Target, glucose-1-phosphate adenylyltransferase from Chloroflexota (possibly one domain of it): MQLTNAADLLALNRHYLTTGGDTPQLAPRTVGQHTHLITPLRIEEGTTIGPGCVIGPRVYIERNCRIGADVLIKDAVILRDTVIEDGKQVVGEVVS
Starting binder, a nanobody: EVQLVESGGGLVQAGGSLRLSCVASGITLEDDMLAWYRQPPGNERDWVATIYKEKPFYADSVKGRFTVSRDNAKNTLYLQMNSLEPEDTATYYCWDDDNEIWGQGTLVTVSS

Folding the sequences together gives this model.
Amino acid sequence: MQLTNAADLLALNRHYLTTGGDTPQLAPRTVGQHTHLITPLRIEEGTTIGPGCVIGPRVYIERNCRIGADVLIKDAVILRDTVIEDGKQVVGEVVS
Amino acid sequence: EVQLVESGGGLVQAGGSLRLSCVASGITLEDDMLAWYRQPPGNERDWVATIYKEKPFYADSVKGRFTVSRDNAKNTLYLQMNSLEPEDTATYYCWDDDNEIWGQGTLVTVSS
């Protein structure tokens, strides 16, 4: 429950995604053309993802995020209601 | 045995260029997501570049100066580093996301 730093959250995320007993939830509202979604990966509802992205592996995106075009996200947790602008890279981070 | 072995590091003056290689054995790199990381002296390992299929991505600090590529026939990942700066001094590691293995690293020292 209490997370003291991004490394702890990333480690917990990696554990859940690789050992998960539940089917991964991949329910983005929209996914742009030429975007690659790479497991293990979880994307909650309401999230939109632009074209030309590479998302995963070991990524958890919470609800209602807006991911722009040509974005890389890997080894990361994107907290709810986050905007990731076009051309950004999120690697090994927790973003809110 | 699965190994990634980096080479091509060395001492170079600021403004110079180096090309790093990462040769895989025991696995094929063909469709893997591959990356370069670097660890500056006394600091944490930082992400530098990733390539997935034909799509490269770069950290802001190296964009425009570094180029990642792969040669599947040689089972090798490359990093072409141009316009090197002293801040690029680090041990460079290759990383295979699919197999989750690191290379042993190759040291790059950029002198002013």

Which part of the target does the nanobody cover, and with what? The enzyme makes ADP-glucose, the building block for bacterial glycogen. The site mixes exposed strands and loops. Target residues His36, Ile38, Val54, Val71 and Leu72 offer a largely nonpolar surface, with Pro57 close by, while Arg58, Lys74 and Asp70 add charge. In the starting design, binder Tyr52 and Phe57 in CDR2 lie on the nonpolar part, and Met33 in CDR1 meets Pro57 and Lys74. In CDR3, Asp97 forms salt bridges with Arg58 and Lys74, and Glu100 forms one with Arg58. Framework Trp47 covers Leu72, Gln89 and Val91. Binder numbers simply run along the chain shown.

Nothing here is measured: the structures and the effects on binding are all computational predictions.

## Mutant 1: positions 33, 50, 52 and 100

What happens when p.Met33Phe, p.Thr50Asn, p.Tyr52Asn and p.Glu100Thr are introduced together into the starting design?

The combination is predicted to be strongly damaging, so the start remains the running best. Before the change, Tyr52 covers target His36, Ile38 and Val54, and Glu100 pairs with Arg58. Afterwards the model gives no reliable placement, so the new contacts are unknown. Asparagine is smaller and more polar than tyrosine, and threonine has no charge to offer Arg58; either loss may contribute, but the four substitutions cannot be separated.

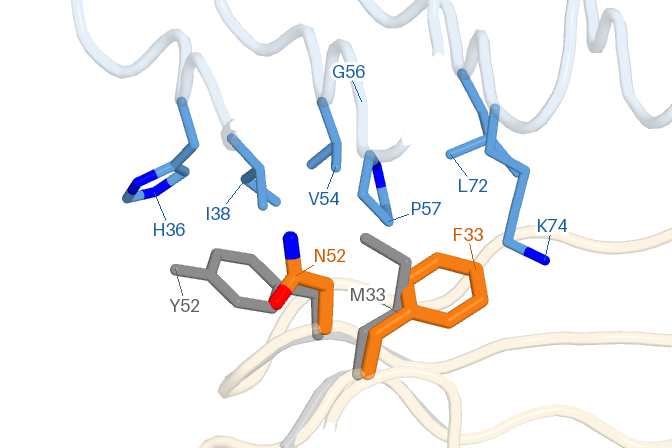
Old side chains are gray, new ones orange and target residues blue: p.Met33Phe and p.Tyr52Asn, laid onto the earlier pose, near His36, Ile38, Val54, Pro57 and Lys74. Each close-up shows one of several predicted models, with close polar atoms joined by dashes; the text goes by what most predictions agree on, which may be fewer bonds.

## Mutant 2: positions 52, 55, 58 and 95

Can CDR2 take p.Tyr52Ser, p.Lys55Met and p.Tyr58His, alongside p.Trp95Tyr in CDR3?

This mutant is predicted to be damaging, though the complex can still be modelled; the start stays the running best. Ser52 keeps only Val54 of the three target residues that Tyr52 covers. Met55 gains contact with His36, Gly52 and Val54 but gives up the hydrogen bond from Lys55 to the backbone of Gly52. Positions 58 and 95 stay at the margin. The small serine probably leaves nonpolar surface uncovered, although the group hides each share.

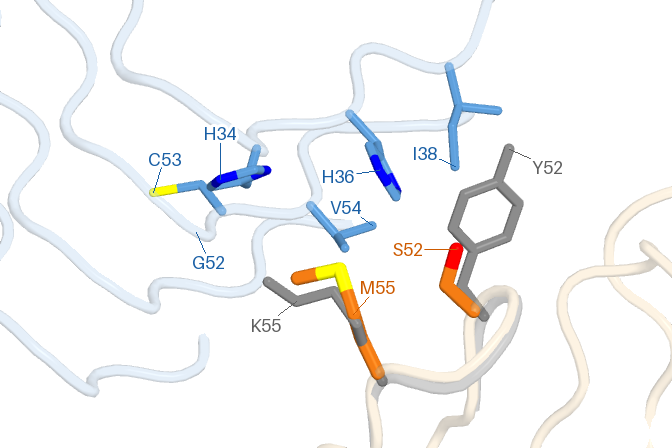
p.Lys55Met and p.Tyr52Ser near target His36, Ile38, Gly52 and Val54.

## Mutant 3: positions 57 and 58

Do aliphatic side chains serve at the end of CDR2, with p.Phe57Leu and p.Tyr58Val?

The pair is predicted to be severely damaging, and the start is kept. Phe57 lies against target Val54 and Leu72, while Tyr58 only grazes Gln89. The mutant has no dependable pose to compare. Both substitutions remove an aromatic ring, which may cost nonpolar cover, but this mutant cannot say which one matters.

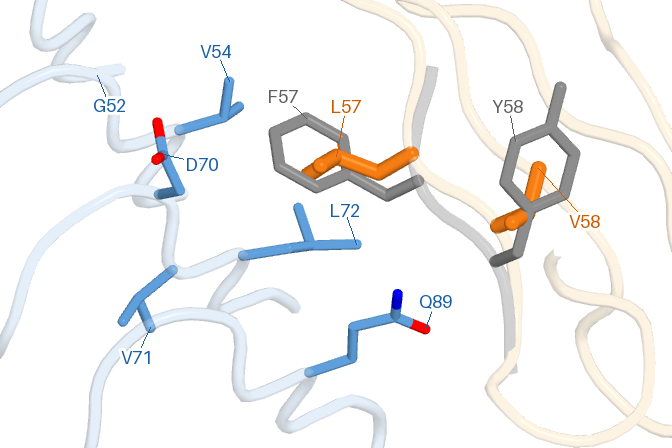
p.Phe57Leu and p.Tyr58Val near target Val54, Asp70, Val71, Leu72 and Gln89.

## Mutant 4: position 52

What does p.Tyr52Pro do on its own?

It is predicted to be strongly damaging, and the start still stands as the running best. Here a single substitution carries the whole effect. Tyr52 spans target His36, Ile38 and Val54; with proline, the complex is no longer placed with confidence. Proline is smaller and lacks the aromatic ring, so lost cover is a reasonable inference.

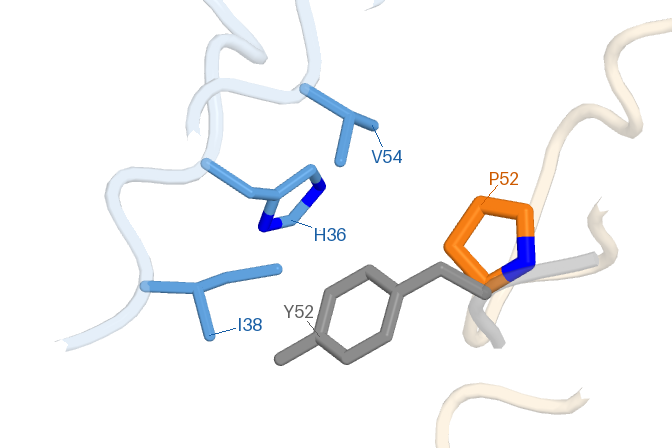
p.Tyr52Pro near target His36, Ile38 and Val54.

## Mutant 5: positions 33 and 57

How does the starting design respond to p.Met33Pro in CDR1 with p.Phe57Trp in CDR2?

The pair is predicted to be advantageous, and this mutant becomes the running best. Pro33 now rests on target Ile38 instead of Pro57 and Lys74. Trp57 keeps Leu72, loses Val54 and adds Asp70 and Val71. In CDR3, the backbone of Asp97 gains a hydrogen bond to Arg58, and Glu100 also lies against that arginine. Tryptophan's large aromatic surface may help, but the credit belongs to the pair.

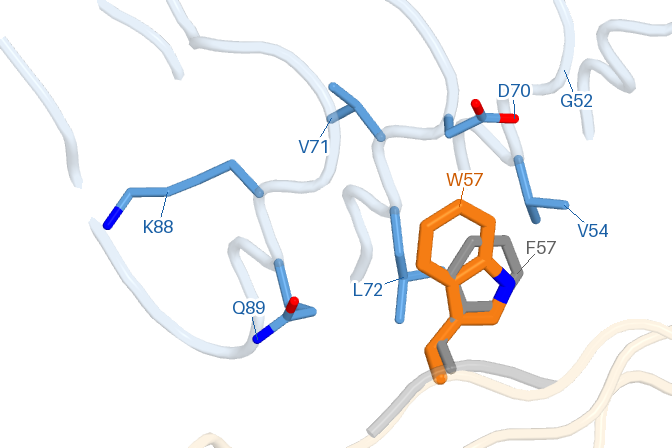
p.Phe57Trp near target Val54, Asp70, Val71 and Leu72.

## Mutant 6: position 57

With Trp57 now in the running best, is p.Trp57Leu an acceptable replacement?

No: this lone substitution is predicted to be severely damaging, and Trp57 stays. The tryptophan touches target Asp70, Val71 and Leu72, whereas the leucine mutant yields no trustworthy pose. Leucine is nonpolar too, so greasiness alone seems insufficient; the size or aromaticity of the side chain probably matters.

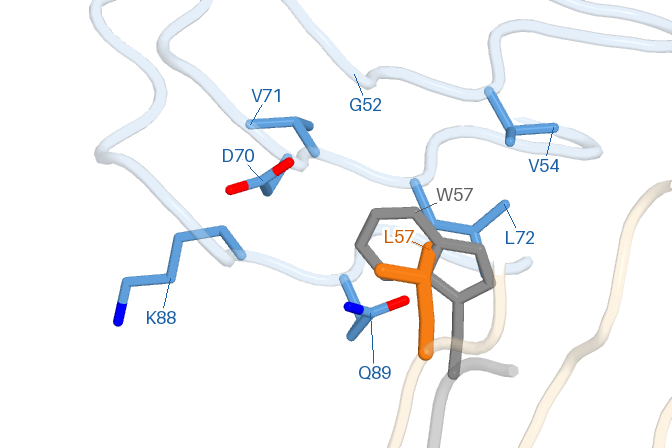
p.Trp57Leu near target Val54, Asp70, Val71, Leu72 and Gln89.

## Mutant 7: positions 58, 97, 98 and 100

Can CDR3 lose its acidic character through p.Asp97Thr, p.Asp98Arg and p.Glu100Tyr, with p.Tyr58Ile added in CDR2?

The modelled interaction gets far weaker, and the running best is unchanged. Asp97 has salt bridges with target Arg58 and Lys74, despite sitting near the like-charged Asp75, and Glu100 pairs with Arg14 and Arg58. Neither replacement at these two positions carries a negative charge, which plausibly hurts beside basic residues. No placement is reliable enough to show new contacts, and Tyr58Ile or Asp98Arg could share the blame.

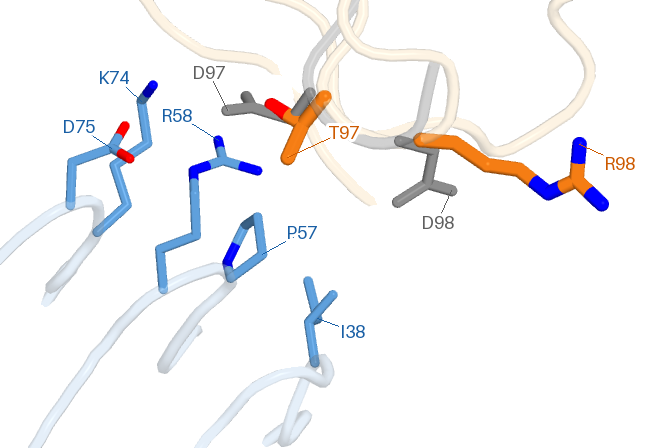
p.Asp97Thr and p.Asp98Arg, laid onto the earlier pose, near target Ile38, Pro57, Arg58, Lys74 and Asp75.

## Mutant 8: positions 33 and 35

Does CDR1 accept p.Pro33Tyr together with p.Ala35Pro?

The double mutant is predicted to be strongly damaging, so Pro33 and Ala35 are retained. Pro33 rests on target Ile38, and Ala35 sits at the fringe of Lys74. The new pose is too uncertain to read. Tyrosine is much bulkier than proline and may fit poorly, but the two changes are not separated.

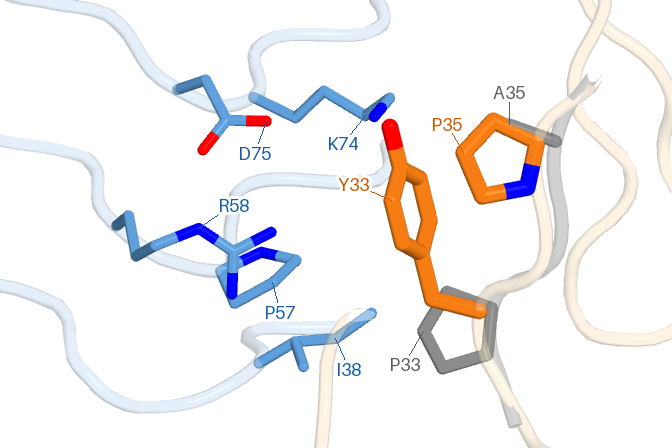
p.Pro33Tyr and p.Ala35Pro, laid onto the earlier pose, near target Ile38, Pro57 and Lys74.

## Mutant 9: position 98

What if one CDR3 acid gives way to a nonpolar side chain, p.Asp98Leu?

The substitution is predicted to be advantageous, and Leu98 enters the running best. Asp98 only skims target Ile38; Leu98 lightly reaches both Ile38 and Pro57. A nonpolar side chain probably suits these nonpolar neighbors better than a charged one, though contacts this slight make a thin explanation.

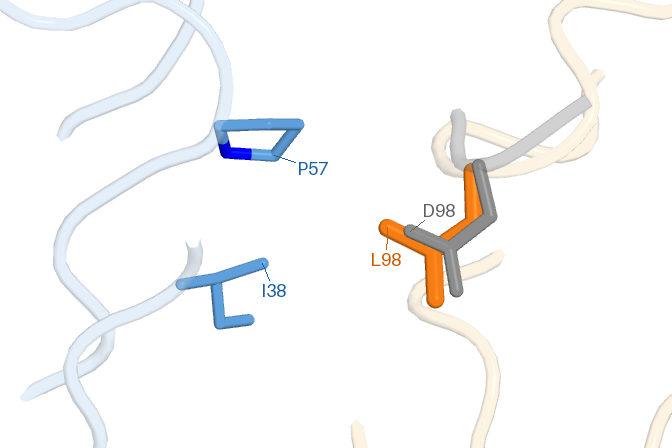
p.Asp98Leu near target Ile38 and Pro57.

## Mutant 10: position 57

Could a small polar residue replace the tryptophan, as in p.Trp57Asn?

It is predicted to be severely damaging, and the running best keeps Trp57. That side chain covers target Val54, Val71 and Leu72 and hydrogen-bonds to the backbone of Asp70. The asparagine mutant loses its dependable pose. Asparagine is polar and much smaller, so it likely covers the nonpolar patch poorly.

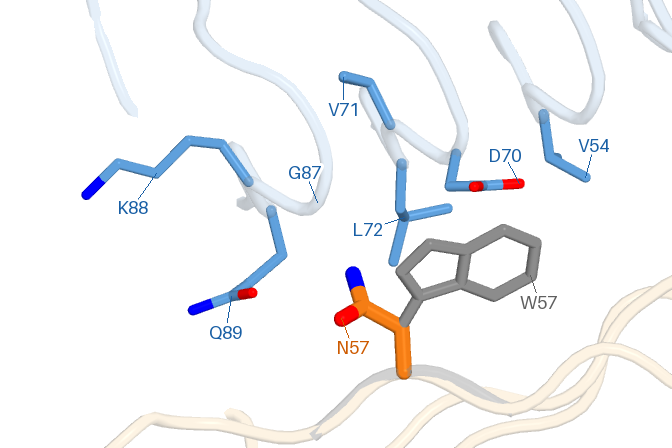
p.Trp57Asn, laid onto the earlier pose, near target Val54, Asp70, Val71 and Leu72.

## Mutant 11: positions 33, 58, 97 and 98

How do p.Pro33Lys, p.Tyr58Ser, p.Asp97Gly and p.Leu98Val fare as a set?

The set is predicted to be strongly damaging, and none of it is carried forward. Asp97 is the best-connected of the four, contacting target Pro57, Arg58 and Lys74; the others are peripheral. Glycine has no side chain to make the salt bridges, a likely cost. Still, the mutant lacks a credible pose, and the individual effects remain unknown.

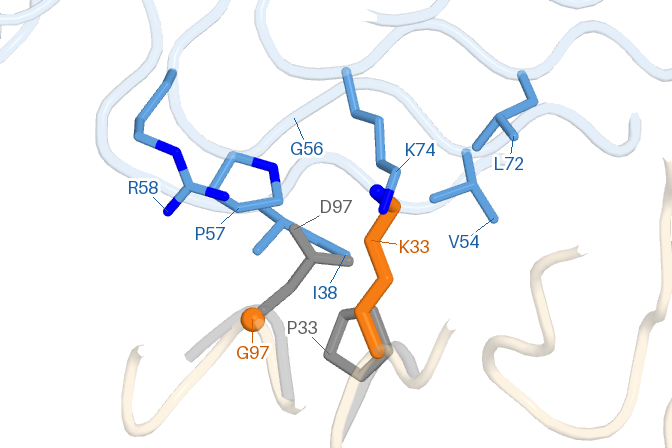
p.Asp97Gly and p.Pro33Lys, laid onto the earlier pose, near target Ile38, Pro57, Arg58 and Lys74.

## Mutant 12: positions 55 and 100

Can tyrosine stand in for two charged residues, with p.Lys55Tyr and p.Glu100Tyr?

The modelled interaction becomes much weaker, and both charged residues stay. Lys55 hydrogen-bonds to the backbone of target Gly52 and forms a salt bridge with Asp70; Glu100 forms one with Arg58. Tyrosine is normally neutral, so both charge pairings should disappear. The pose is unresolved, and the share of each substitution is unknown.

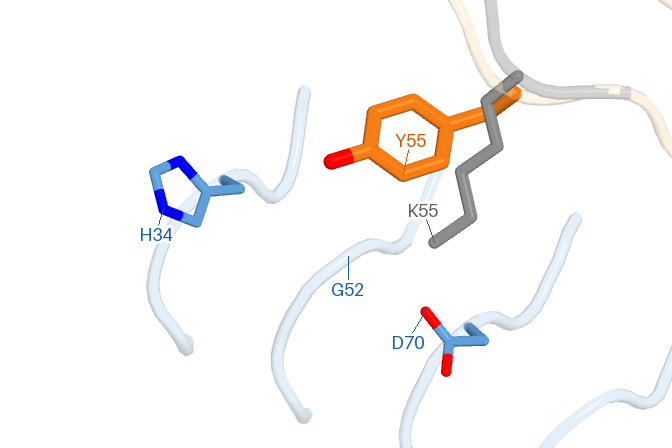
p.Lys55Tyr, laid onto the earlier pose, near target His34, Gly52 and Asp70.

## Mutant 13: positions 35, 53, 58 and 97

Are p.Ala35Leu, p.Lys53Ser, p.Tyr58Phe and p.Asp97Asn gentle enough to combine?

Together they are predicted to be severely damaging, leaving the running best as it was. Asp97 bridges to target Arg58 and Lys74, and Lys53 lies on His36. Asparagine resembles aspartate in size but lacks its charge, which may weaken the pairing. With no settled pose and three other changes, that remains only a suggestion.

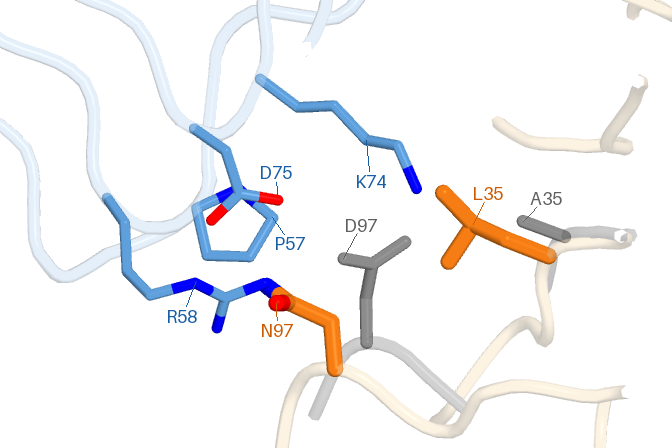
p.Asp97Asn and p.Ala35Leu, laid onto the earlier pose, near target Pro57, Arg58, Lys74 and Asp75.

## Mutant 14: position 33

What does restoring the original methionine, p.Pro33Met, do to the running best?

It is predicted to be damaging, so Pro33 stays. Pro33 makes only light contact with target Ile38, whereas Met33 settles on Pro57, and binder Thr50 gains a hydrogen bond to target Lys74. On contacts alone the mutant looks richer; they do not explain its lower standing.

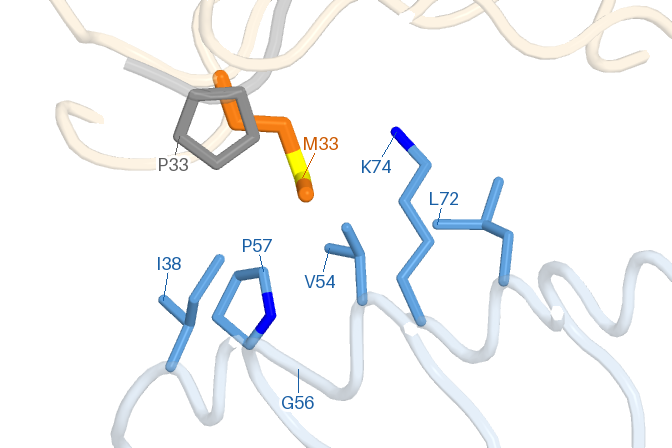
p.Pro33Met near target Ile38, Val54, Pro57, Leu72 and Lys74.

## Mutant 15: positions 56, 57, 59 and 99

What follows from p.Pro56Thr, p.Trp57Phe and p.Ala59Asp in CDR2, plus p.Asn99Tyr in CDR3?

The group is predicted to be advantageous and becomes the running best. Phe57 still covers target Val54, Val71 and Leu72, though Trp57's hydrogen bond to the Asp70 backbone goes. Elsewhere, Glu54 gains a hydrogen bond to His36, and Lys55 touches Gly52 and Val54. Positions 56 and 99 have no lasting target contact before or after, and 59 stays marginal beside Gln89. Retained aromatic cover may make the change at 57 tolerable, but the source of the gain is unresolved.

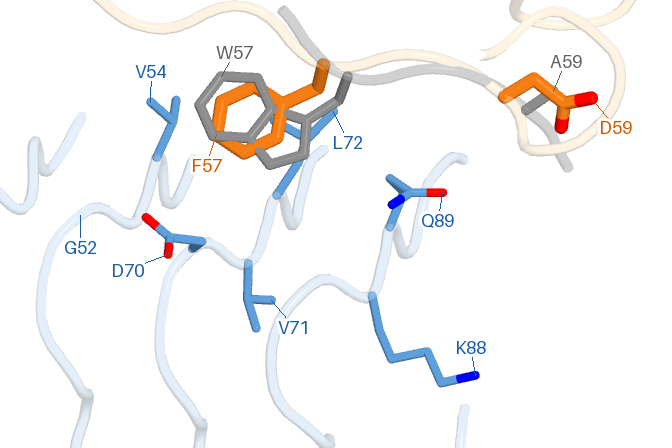
p.Trp57Phe and p.Ala59Asp near target Val54, Asp70, Val71, Leu72 and Gln89.

## Mutant 16: positions 33, 52, 53 and 98

Can the running best absorb p.Pro33Gln, p.Tyr52Pro, p.Lys53Pro and p.Leu98Asp?

This mutant is predicted to be strongly damaging and is not adopted. It disturbs Tyr52 on target His36, Ile38 and Val54, Lys53 on His36, and the lighter contacts of Pro33 and Leu98. Losing tyrosine's aromatic surface is a plausible contributor, consistent with the lone Tyr52Pro mutant. No firm pose emerges, so the other shares stay open.

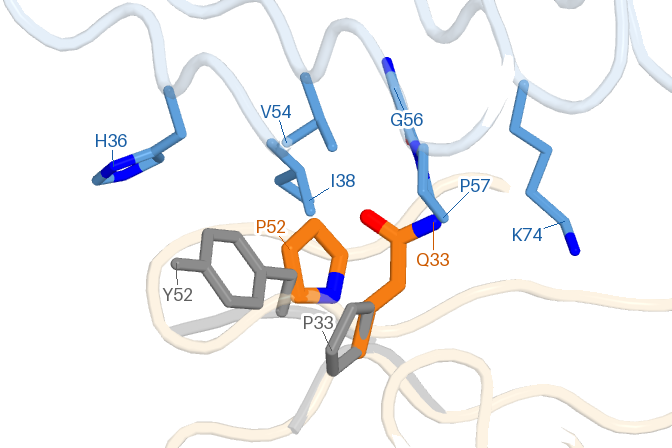
p.Tyr52Pro and p.Pro33Gln, laid onto the earlier pose, near target His36, Ile38, Val54 and Pro57.

## The overall best

Which design finishes ahead? Mutant 15 does, with a large predicted improvement over the start. It differs by Pro33, Thr56, Asp59, Leu98 and Tyr99; position 57 is phenylalanine again.

Final design: EVQLVESGGGLVQAGGSLRLSCVASGITLEDDPLAWYRQPPGNERDWVATIYKEKTFYDDSVKGRFTVSRDNAKNTLYLQMNSLEPEDTATYYCWDDLYEIWGQGTLVTVSS

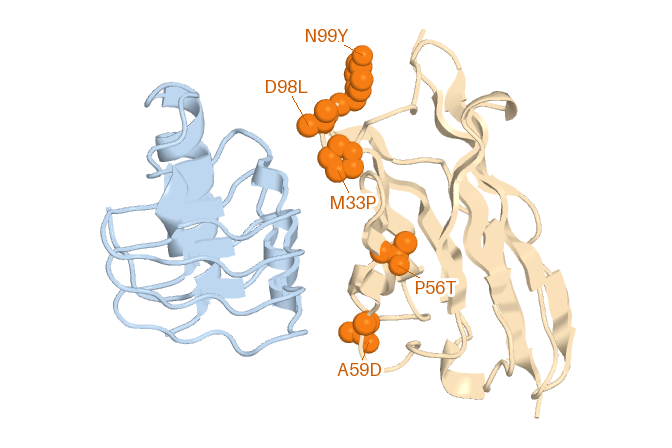
The whole final complex, with the target pale blue, the binder pale orange and the side chains that differ from the start as orange spheres.

## What does this target want from a binder?

The predictions favor aromatic cover at two CDR2 positions. Tyr52 spans target His36, Ile38 and Val54, and proline alone there is strongly damaging. Position 57 works as phenylalanine or tryptophan over Val54, Val71 and Leu72; leucine or asparagine alone is not accepted.

Charge seems to matter around that patch. Acids at 97 and 100 face target Arg58, with Lys74 or Arg14 nearby, while Lys55 faces Asp70 and Gly52. Every mutant that neutralizes one of these residues does worse, but always in combination, so keeping them is prudent rather than proven.

At the edges, proline is favored over methionine at 33, for reasons the contacts leave unclear, and leucine over aspartate at 98. Tyr58 is best left alone for now: every mutant that changes it fares worse, yet none tests it singly. The gain from the changes at 56, 57, 59 and 99 belongs to the group.

What should be avoided? Chiefly, trading the aromatic residues at 52 and 57 for small, polar or aliphatic ones, and, more tentatively, removing the charges that face Arg58 and Asp70.